The target is the toxin YqcG C-terminal domain-containing protein from Bacillales.

Target sequence: MYKRSSFRKGTRVKAESEAPKNASGKMICPTCGKDIPDSITINTKNGPVKRIGYDLDHYPDTWAERVVSMKTGEVKPTRKEVLDEYNARLRVQCHECNISHKFEGIEGTYKGEIKE

Starting nanobody, numbered sequentially along the chain: QVQLQESGGGLVQPGGSLRLSCSASGSTSRIRDMGWYRQALGKQRELVANIDSDGDLEYIDSVKGRFTISRDNAKNMVYLQMNSLKPEDTAVYFCNAEKNIGPSPYDFEEYWGQGTQVTVSS

The two are predicted to dock like this:
């Protein structure tokens, strides 16, 4: 019921359009200010794999918090309602910031046109 | 690895209808999403419609109610039924597929067709 899934394409497009950009139009991470590369390489058991350069971050409330809220509500959601929530209120974030968990619920201070 | 071939484009009058088809061939067993994008002259490519492996549908607002995406998994086909066509729908339409390459939502490869021209002219 509550397992993570791929994000809808419209969700990704919206998050990209809302992402802060540097002077050259490249997306930057709102929590650390670093440029987000077009792709990154991650190591898997089957060797290195190239993927999209950003993660989508559930913000301000994390996916875990949203799942708890839905499970403890009076009415259990449908799978569609879970997926609608999964695709709601997301921001672009660099992979390192996302997996670190240092910035969960933190707005970030990088709004665009950031140098250094 | 995956080859996508569009068909069904053409010239049509405003208010008319077209049905686009896209066949996927090659290593298709892990395709999760198939969809349609379009690119009008001088504009960026934009999403039109998408259908995922769970059957979840997505449309941009400008086509909602007029366009219908559907998928035949047994045939590795995706279709776009376009009704009530407007001159603004004139574009090259591209089939798109995402193929799973790992367990995370970000572990996918993208594949694109060559595009098929749709022209709606008065």
């Amino acid at each position: 019921m509550y397992k993570r899934s791929s994000f809808r394409k419209g969700t990704r497009v919206k998050a990209e359009s809302e992402a802060p950009k540097n002077a050259s139009g490249k997306m930057i991470c709102p929590t650390c200010g670093k440029d987000i590369p077009d792709s990154i390489t991650i190591n898997t058991k089957n060797g290195p794999v190239k993927r999209i350069g950003y993660d989508l971050d559930h913000y301000p409330d994390t996916w875990a918090e949203r799942v708890v809220s839905m499970k403890t509500g009076e009415v259990k959601p449908t799978r569609k309602e879970v997926l609608d929530e999964y695709n709601a209120r997301l921001r672009v974030q660099c992979h390192e910031c996302n997996i670190s968990h240092k910035f969960e619920g933190i707005e970030g201070t990088y709004k665009g046109e950031i140098k250094e | 690895q995956v080859q996508l071939q569009e068909s069904g484009g053409g010239l049509v009058q405003p208010g008319g209808s077209l049905r686009l088809s896209c066949s996927a061939s090659g290593s298709t067993s892990r395709i999760r999403d198939m969809g349609w994008y379009r690119q009008a002259l001088g504009k960026q490519r934009e999403l039109v419609a998408n259908i995922d492996s769970d059957g979840d549908l997505e449309y941009i607002d400008s086509v909602k109610g007029r366009f219908t995406i559907s998928r035949d998994n047994a045939k590795n086909m995706v279709y776009l039924q376009m009704n009530s066509l407007k001159p603004e729908d004139t574009a090259v339409y591209f089939c798109n597929a995402e193929k799973n390459i790992g367990p995370s939502p970000y572990d996918f490869e993208e594949y694109w067709g060559q595009g098929t021209q749709v022209t709606v002219s008065s």

Every structure and binding effect described here is predicted by computation rather than measured.

The first candidate carries R32F, in the binder's CDR1. On this prediction, the edit would make binding weaker. The binder's R32 lies near the target's R12, so removing one of these positive charges might be expected to help. With phenylalanine, however, the binder cannot be placed reliably on the target, and the contacts do not show why.

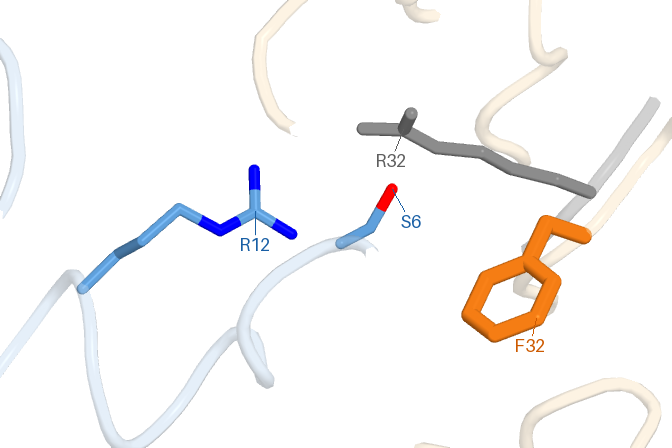
R32F beside the target's S6 and R12, with the old side chain gray, the new one orange and target residues blue. Here and below, any dashes link polar atoms that lie close in one sampled model; the description keeps to bonds found in a majority of the models.

The next candidate pairs R32F with N96Y, in CDR3. It is predicted to perform worse than the best design so far, which is still the starting nanobody. The binder's N96 hydrogen-bonds to the target's K9, and a bulky tyrosine might disturb that contact. But the variant has no dependable docking position, as with R32F alone, so the tyrosine's share is unknown.

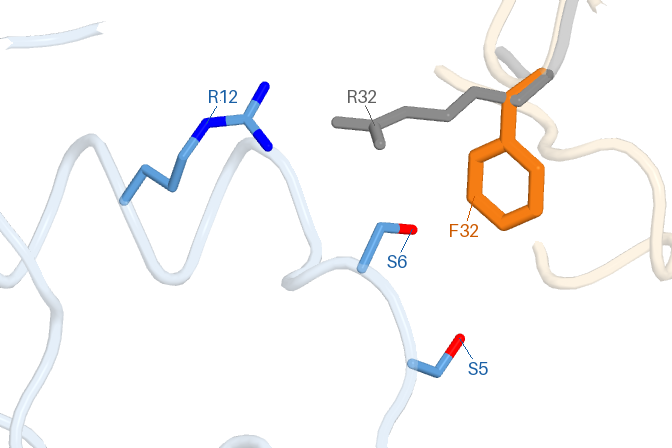
R32F near the target's S5, S6 and R12, with the variant laid onto the earlier design's pose.

Between the starting design and an R32L variant, the better predicted binder is the starting design. Leucine also removes the like-charge pairing with the target's R12, and again the binder's placement becomes uncertain. Both an aromatic and an aliphatic replacement have now fallen short, suggesting that arginine contributes something a hydrophobic side chain does not.

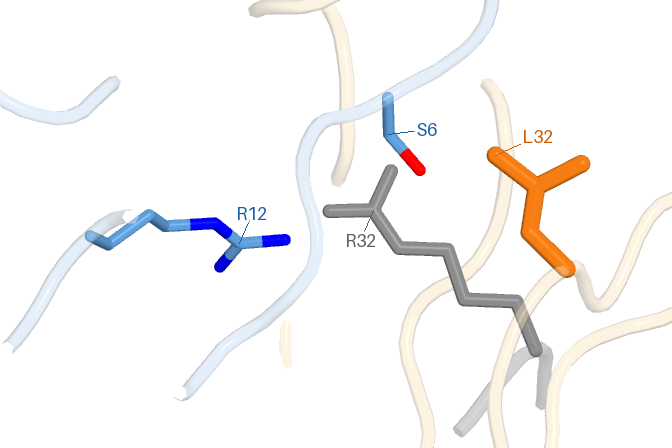
R32L with the target's S6 and R12.

With N50A, in CDR2, the modelled complex seems more tightly bound. Asparagine and alanine both rest against the target's K9, while the binder's E98 gives up its packing against that lysine but keeps its salt bridge. A small methyl group may suit the lysine's hydrocarbon stem better than a polar amide does. N50A is carried forward.

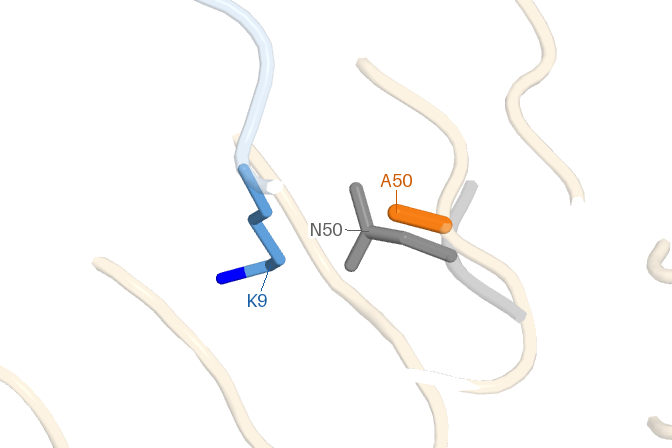
N50A with the target's K9.

Following D33N in CDR1 and E58Y in CDR2, predicted binding is greatly enhanced. The binder's D33 had a hydrogen bond to the target's S6 and a salt bridge to R12, whereas asparagine only grazes the target's K9 and R12. The binder's E58 lay against the target's R8 and K9 and hydrogen-bonded to the backbone of K9 and G10. Tyrosine instead covers the target's helical G10 and V13, where a glycine's lack of a side chain plausibly lets a flat ring come close.

The surroundings shift too. The binder's Y37 trades packing for a hydrogen bond to the target's K9, and the binder's D52 now meets the target's R8 and hydrogen-bonds to the K9 backbone. The binder's N96 and I101 lose their respective contacts with the target's K9 and V49. Neither edit can be credited alone, and both join the best design so far.

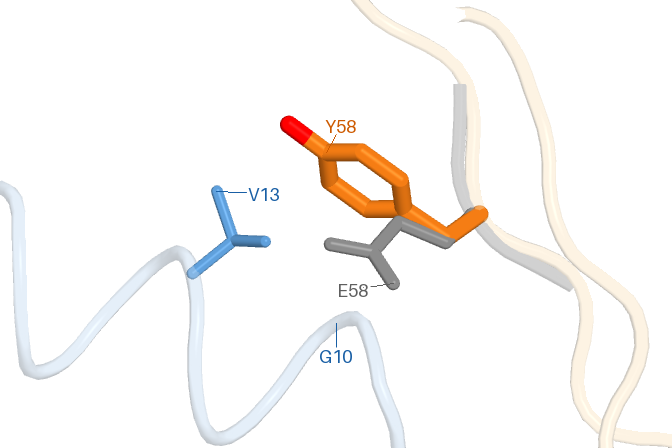
E58Y with the target's G10 and V13, with the old binder laid onto the new pose.

F108S, in CDR3, likely leaves complex formation about the same in the model. The phenylalanine only brushes the target's R12, and serine makes no lasting contact, though the binder's P105 also slips off the target's F7. The ring seems to contribute little at this stage. The edit is not kept.

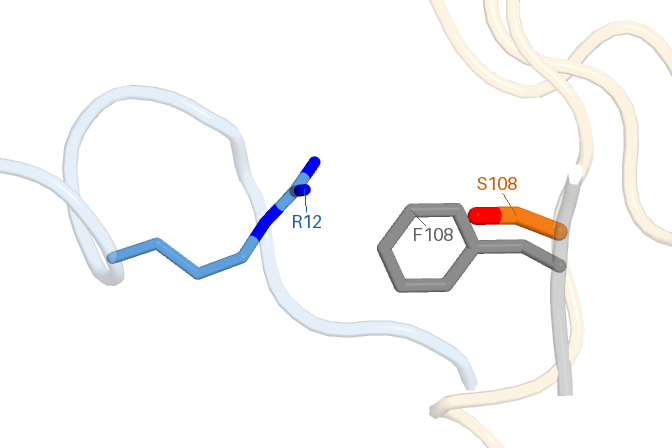
F108S with the target's R12.

D56V, in CDR2, would make predicted binding essentially no different. Aspartate both lies against the target's R8 and forms a salt bridge with it, and valine keeps only the packing. Meanwhile the binder's N33 gains a hydrogen bond to the target's F7 backbone, both N33 and N96 of the binder engage the target's K9, and the binder's R32 is no longer close to the target's R12. These changes may offset the lost charge pair. D56 stays.

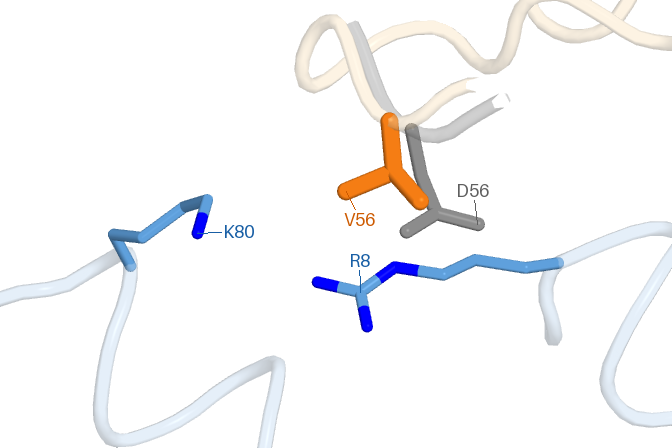
D56V with the target's R8 and K80.

The N33W variant is predicted to perform far worse than the best design so far. The binder's asparagine makes only glancing contact with the target's K9 and R12, but with tryptophan no trustworthy arrangement of the complex emerges. A light contact need not mean spare room, and the large indole may simply not fit beside these two long side chains.

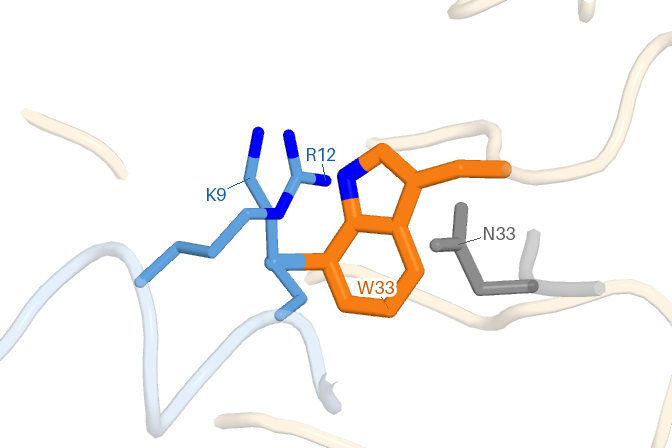
N33W with the target's K9 and R12.

Of the best design so far and its D107Y variant, the better predicted binder is the variant. This CDR3 aspartate has no persistent partner, whereas tyrosine lies across the target's strand residues V49, K50 and R51. An aromatic ring suits both valine and the hydrocarbon portions of lysine and arginine. The binder's neighboring Y106 also gains a backbone-to-backbone hydrogen bond with the target's I52, so the new ring may help seat the loop along the strand. D107Y is carried forward.

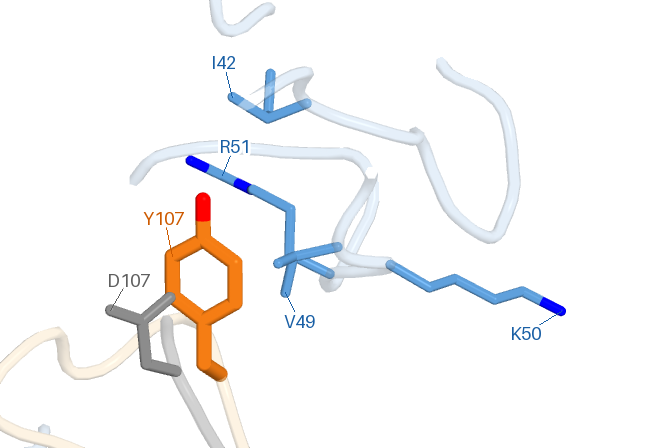
D107Y with the target's I42, V49, K50 and R51.

With A50N and D54H together, both in CDR2, the modelled complex seems more loosely bound. The restored asparagine touches the target's K9, as alanine does. The binder's D54 has a salt bridge to the target's R8 and rests against L83, and histidine keeps neither contact. The binder's D52 also lets go of the target's R8 and K9 backbone, and the binder's P105 leaves the target's F7. The lost charge pair is a plausible cause, but this candidate cannot separate the two edits.

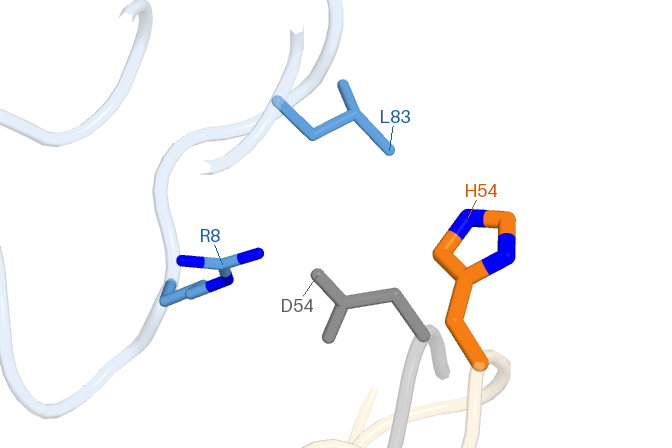
D54H with the target's R8 and L83.

Following R32F, now made in the improved design, predicted binding is reduced. This time the complex can be modelled, and phenylalanine touches the target's S6 as arginine does, without the like charge near R12. The binder's N33 gains a hydrogen bond to the target's F7 backbone, but CDR2 is rearranged. The binder's D52 takes over from D54 in a salt bridge to the target's R8 and loses its bond to the K9 backbone, while the binder's D56 comes near the target's similarly charged D84. Arginine may therefore help indirectly, by positioning the binder.

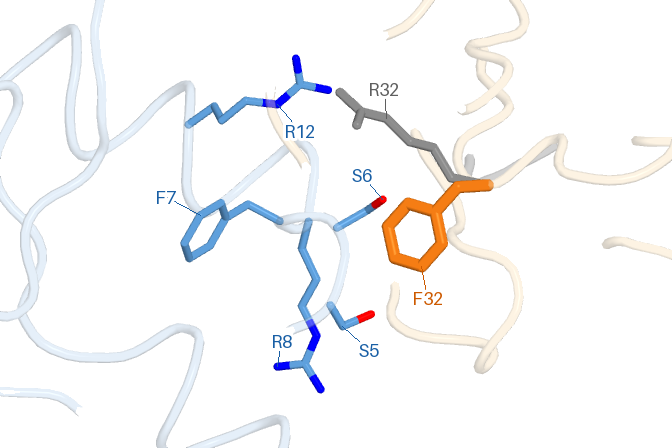
R32F with the target's S5, S6, F7, R8 and R12.

G55L in CDR2, combined with Y106F in CDR3, is predicted to strongly disfavor complex formation. Neither glycine nor leucine at binder position 55 holds a contact with the target. Phenylalanine preserves the tyrosine's packing against the target's F7, R51, I52 and D55 and its backbone bond with I52. It also touches the target's L56, but has no hydroxyl to hydrogen-bond to that residue's backbone. In CDR2, the binder's D52 loses its contacts with the target's R8 and K9, and the binder's D54 loses its salt bridge. Leucine may distort a turn that needs glycine's flexibility, though either edit could account for the drop.

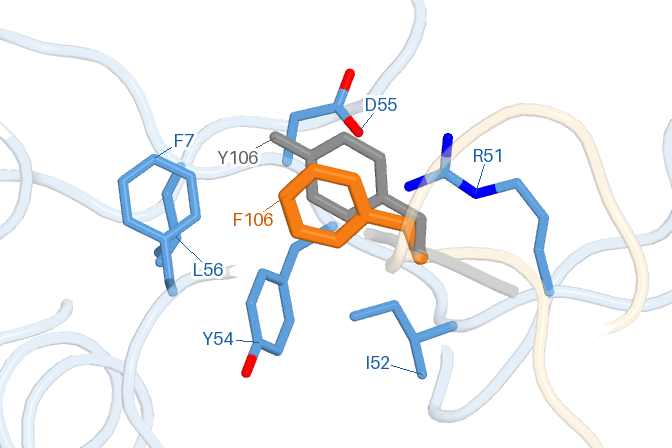
Y106F with the target's F7, R51, I52, Y54, D55 and L56.

On the next prediction, D52R with Y106R would make binding much weaker. The binder's D52 normally sits against the target's R8 and bonds to the K9 backbone, while the binder's Y106 fills the site around the target's F7 and I52. With both arginines, the model finds no convincing way to dock the binder. Positive charges beside the target's R8 and R51 could be repelled, but their separate effects are unknown.

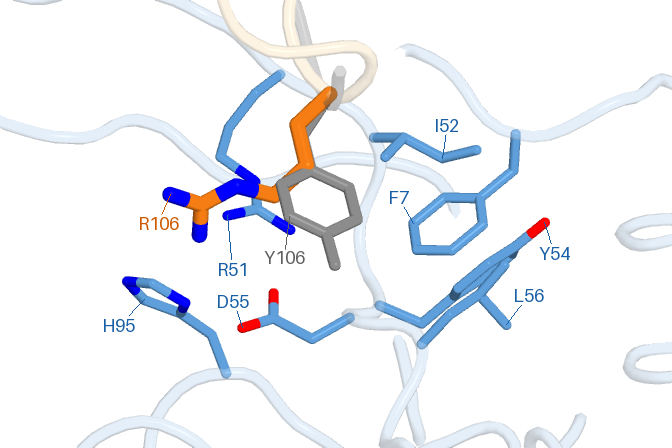
Y106R with the target's F7, R51, I52, Y54, D55, L56 and H95, with the variant laid onto the earlier design's pose.

D54H on its own is predicted to perform far worse than the best design so far. As before, histidine abandons the target's R8 and L83, and the binder's D52 and P105 lose the same contacts. This edit is thus enough to cause those losses without A50N. Unlike the aspartate at binder position 56, this one seems central to holding CDR2 against the target's R8.

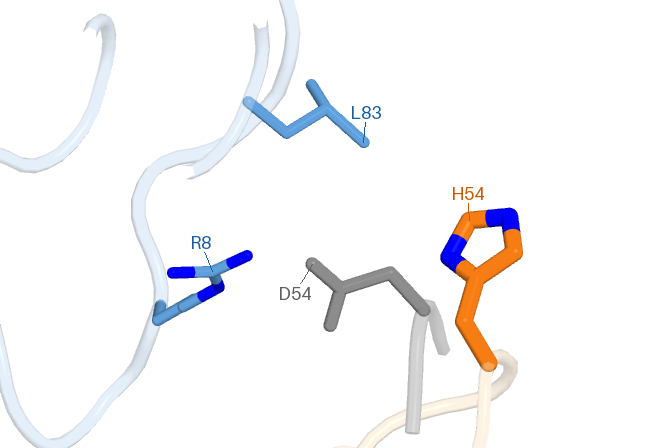
D54H with the target's R8 and L83.

Between the best design so far and an E98D variant, edited in CDR3, the better predicted binder by a wide margin is the unedited design. Both acids form salt bridges with the target's K9 and R12. The binder's Y37 loses its hydrogen bond to the target's K9, while the binder's L47, N96 and F108 gain contacts with the target's V13, K9 and R12, respectively. The contacts hardly explain so large a drop. Perhaps aspartate, shorter by one methylene, reaches its partners only by straining the interface.

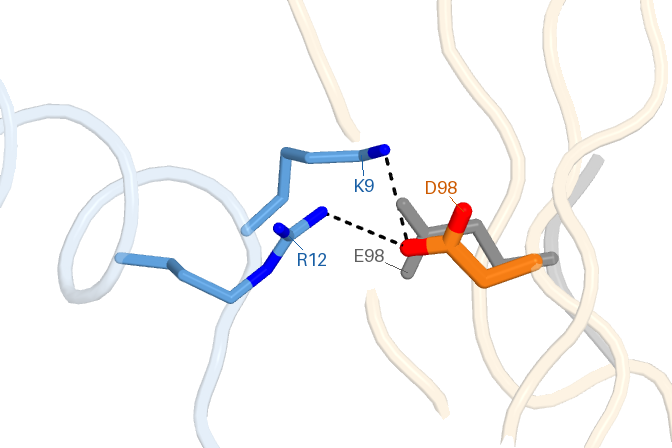
E98D with the target's K9 and R12.

With P105T and Y106H, both in CDR3, the modelled complex seems more loosely bound. Threonine keeps the proline's contacts with the target's S6 and F7. Histidine retains the tyrosine's contacts with the target's R51, I52 and D55, including the backbone bond, but reaches neither F7 nor the L56 backbone. The smaller ring may underfill the site, and losing proline may loosen the loop. Neither edit is isolated.

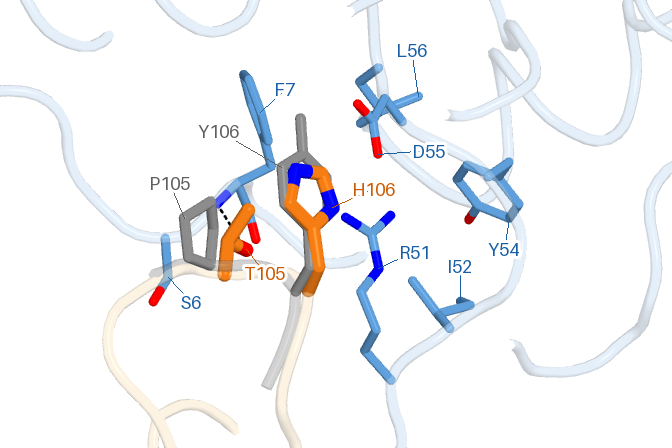
Y106H and P105T with the target's S6, F7, R51, I52, Y54, D55 and L56.

The best design overall carries D33N, N50A, E58Y and D107Y. It is predicted to bind far better than the starting nanobody, with moderate confidence in the modelled interface.

Final sequence: QVQLQESGGGLVQPGGSLRLSCSASGSTSRIRNMGWYRQALGKQRELVAAIDSDGDLYYIDSVKGRFTISRDNAKNMVYLQMNSLKPEDTAVYFCNAEKNIGPSPYYFEEYWGQGTQVTVSS

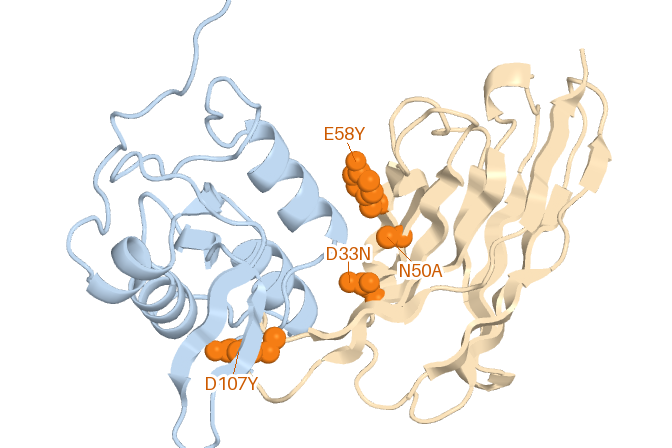
The whole final complex, with the target pale blue, the binder pale orange and the side chains that differ from the start as orange spheres.

For the target's basic R8, K9 and R12, the predictions favor well-placed acids on the binder. These are D54 for R8, supported by D52, and the full length of E98 for K9 and R12, while the charge at binder position 56 appears dispensable. Around the target's K9, they favor a small alanine at binder position 50, with the framework's Y37 offering a hydrogen bond and L47 a nonpolar surface.

The target's other surfaces suit tyrosines. The binder's Y58, introduced together with N33, covers the target's G10 and V13, and the binder's Y107 lies along the target's V49 to R51. The binder's Y106, beside P105, spans the target's F7, R51, I52 and D55 and bonds to the backbone of I52 and L56. Every candidate replacing it is predicted to bind less well, although each carries a second edit.

On the binder, the predictions argue against phenylalanine or leucine in place of R32, tryptophan at 33, histidine at 54 and a shortened acid at 98. They also favor keeping G55 and avoiding new arginines at 52 and 106, though that advice rests only on paired edits.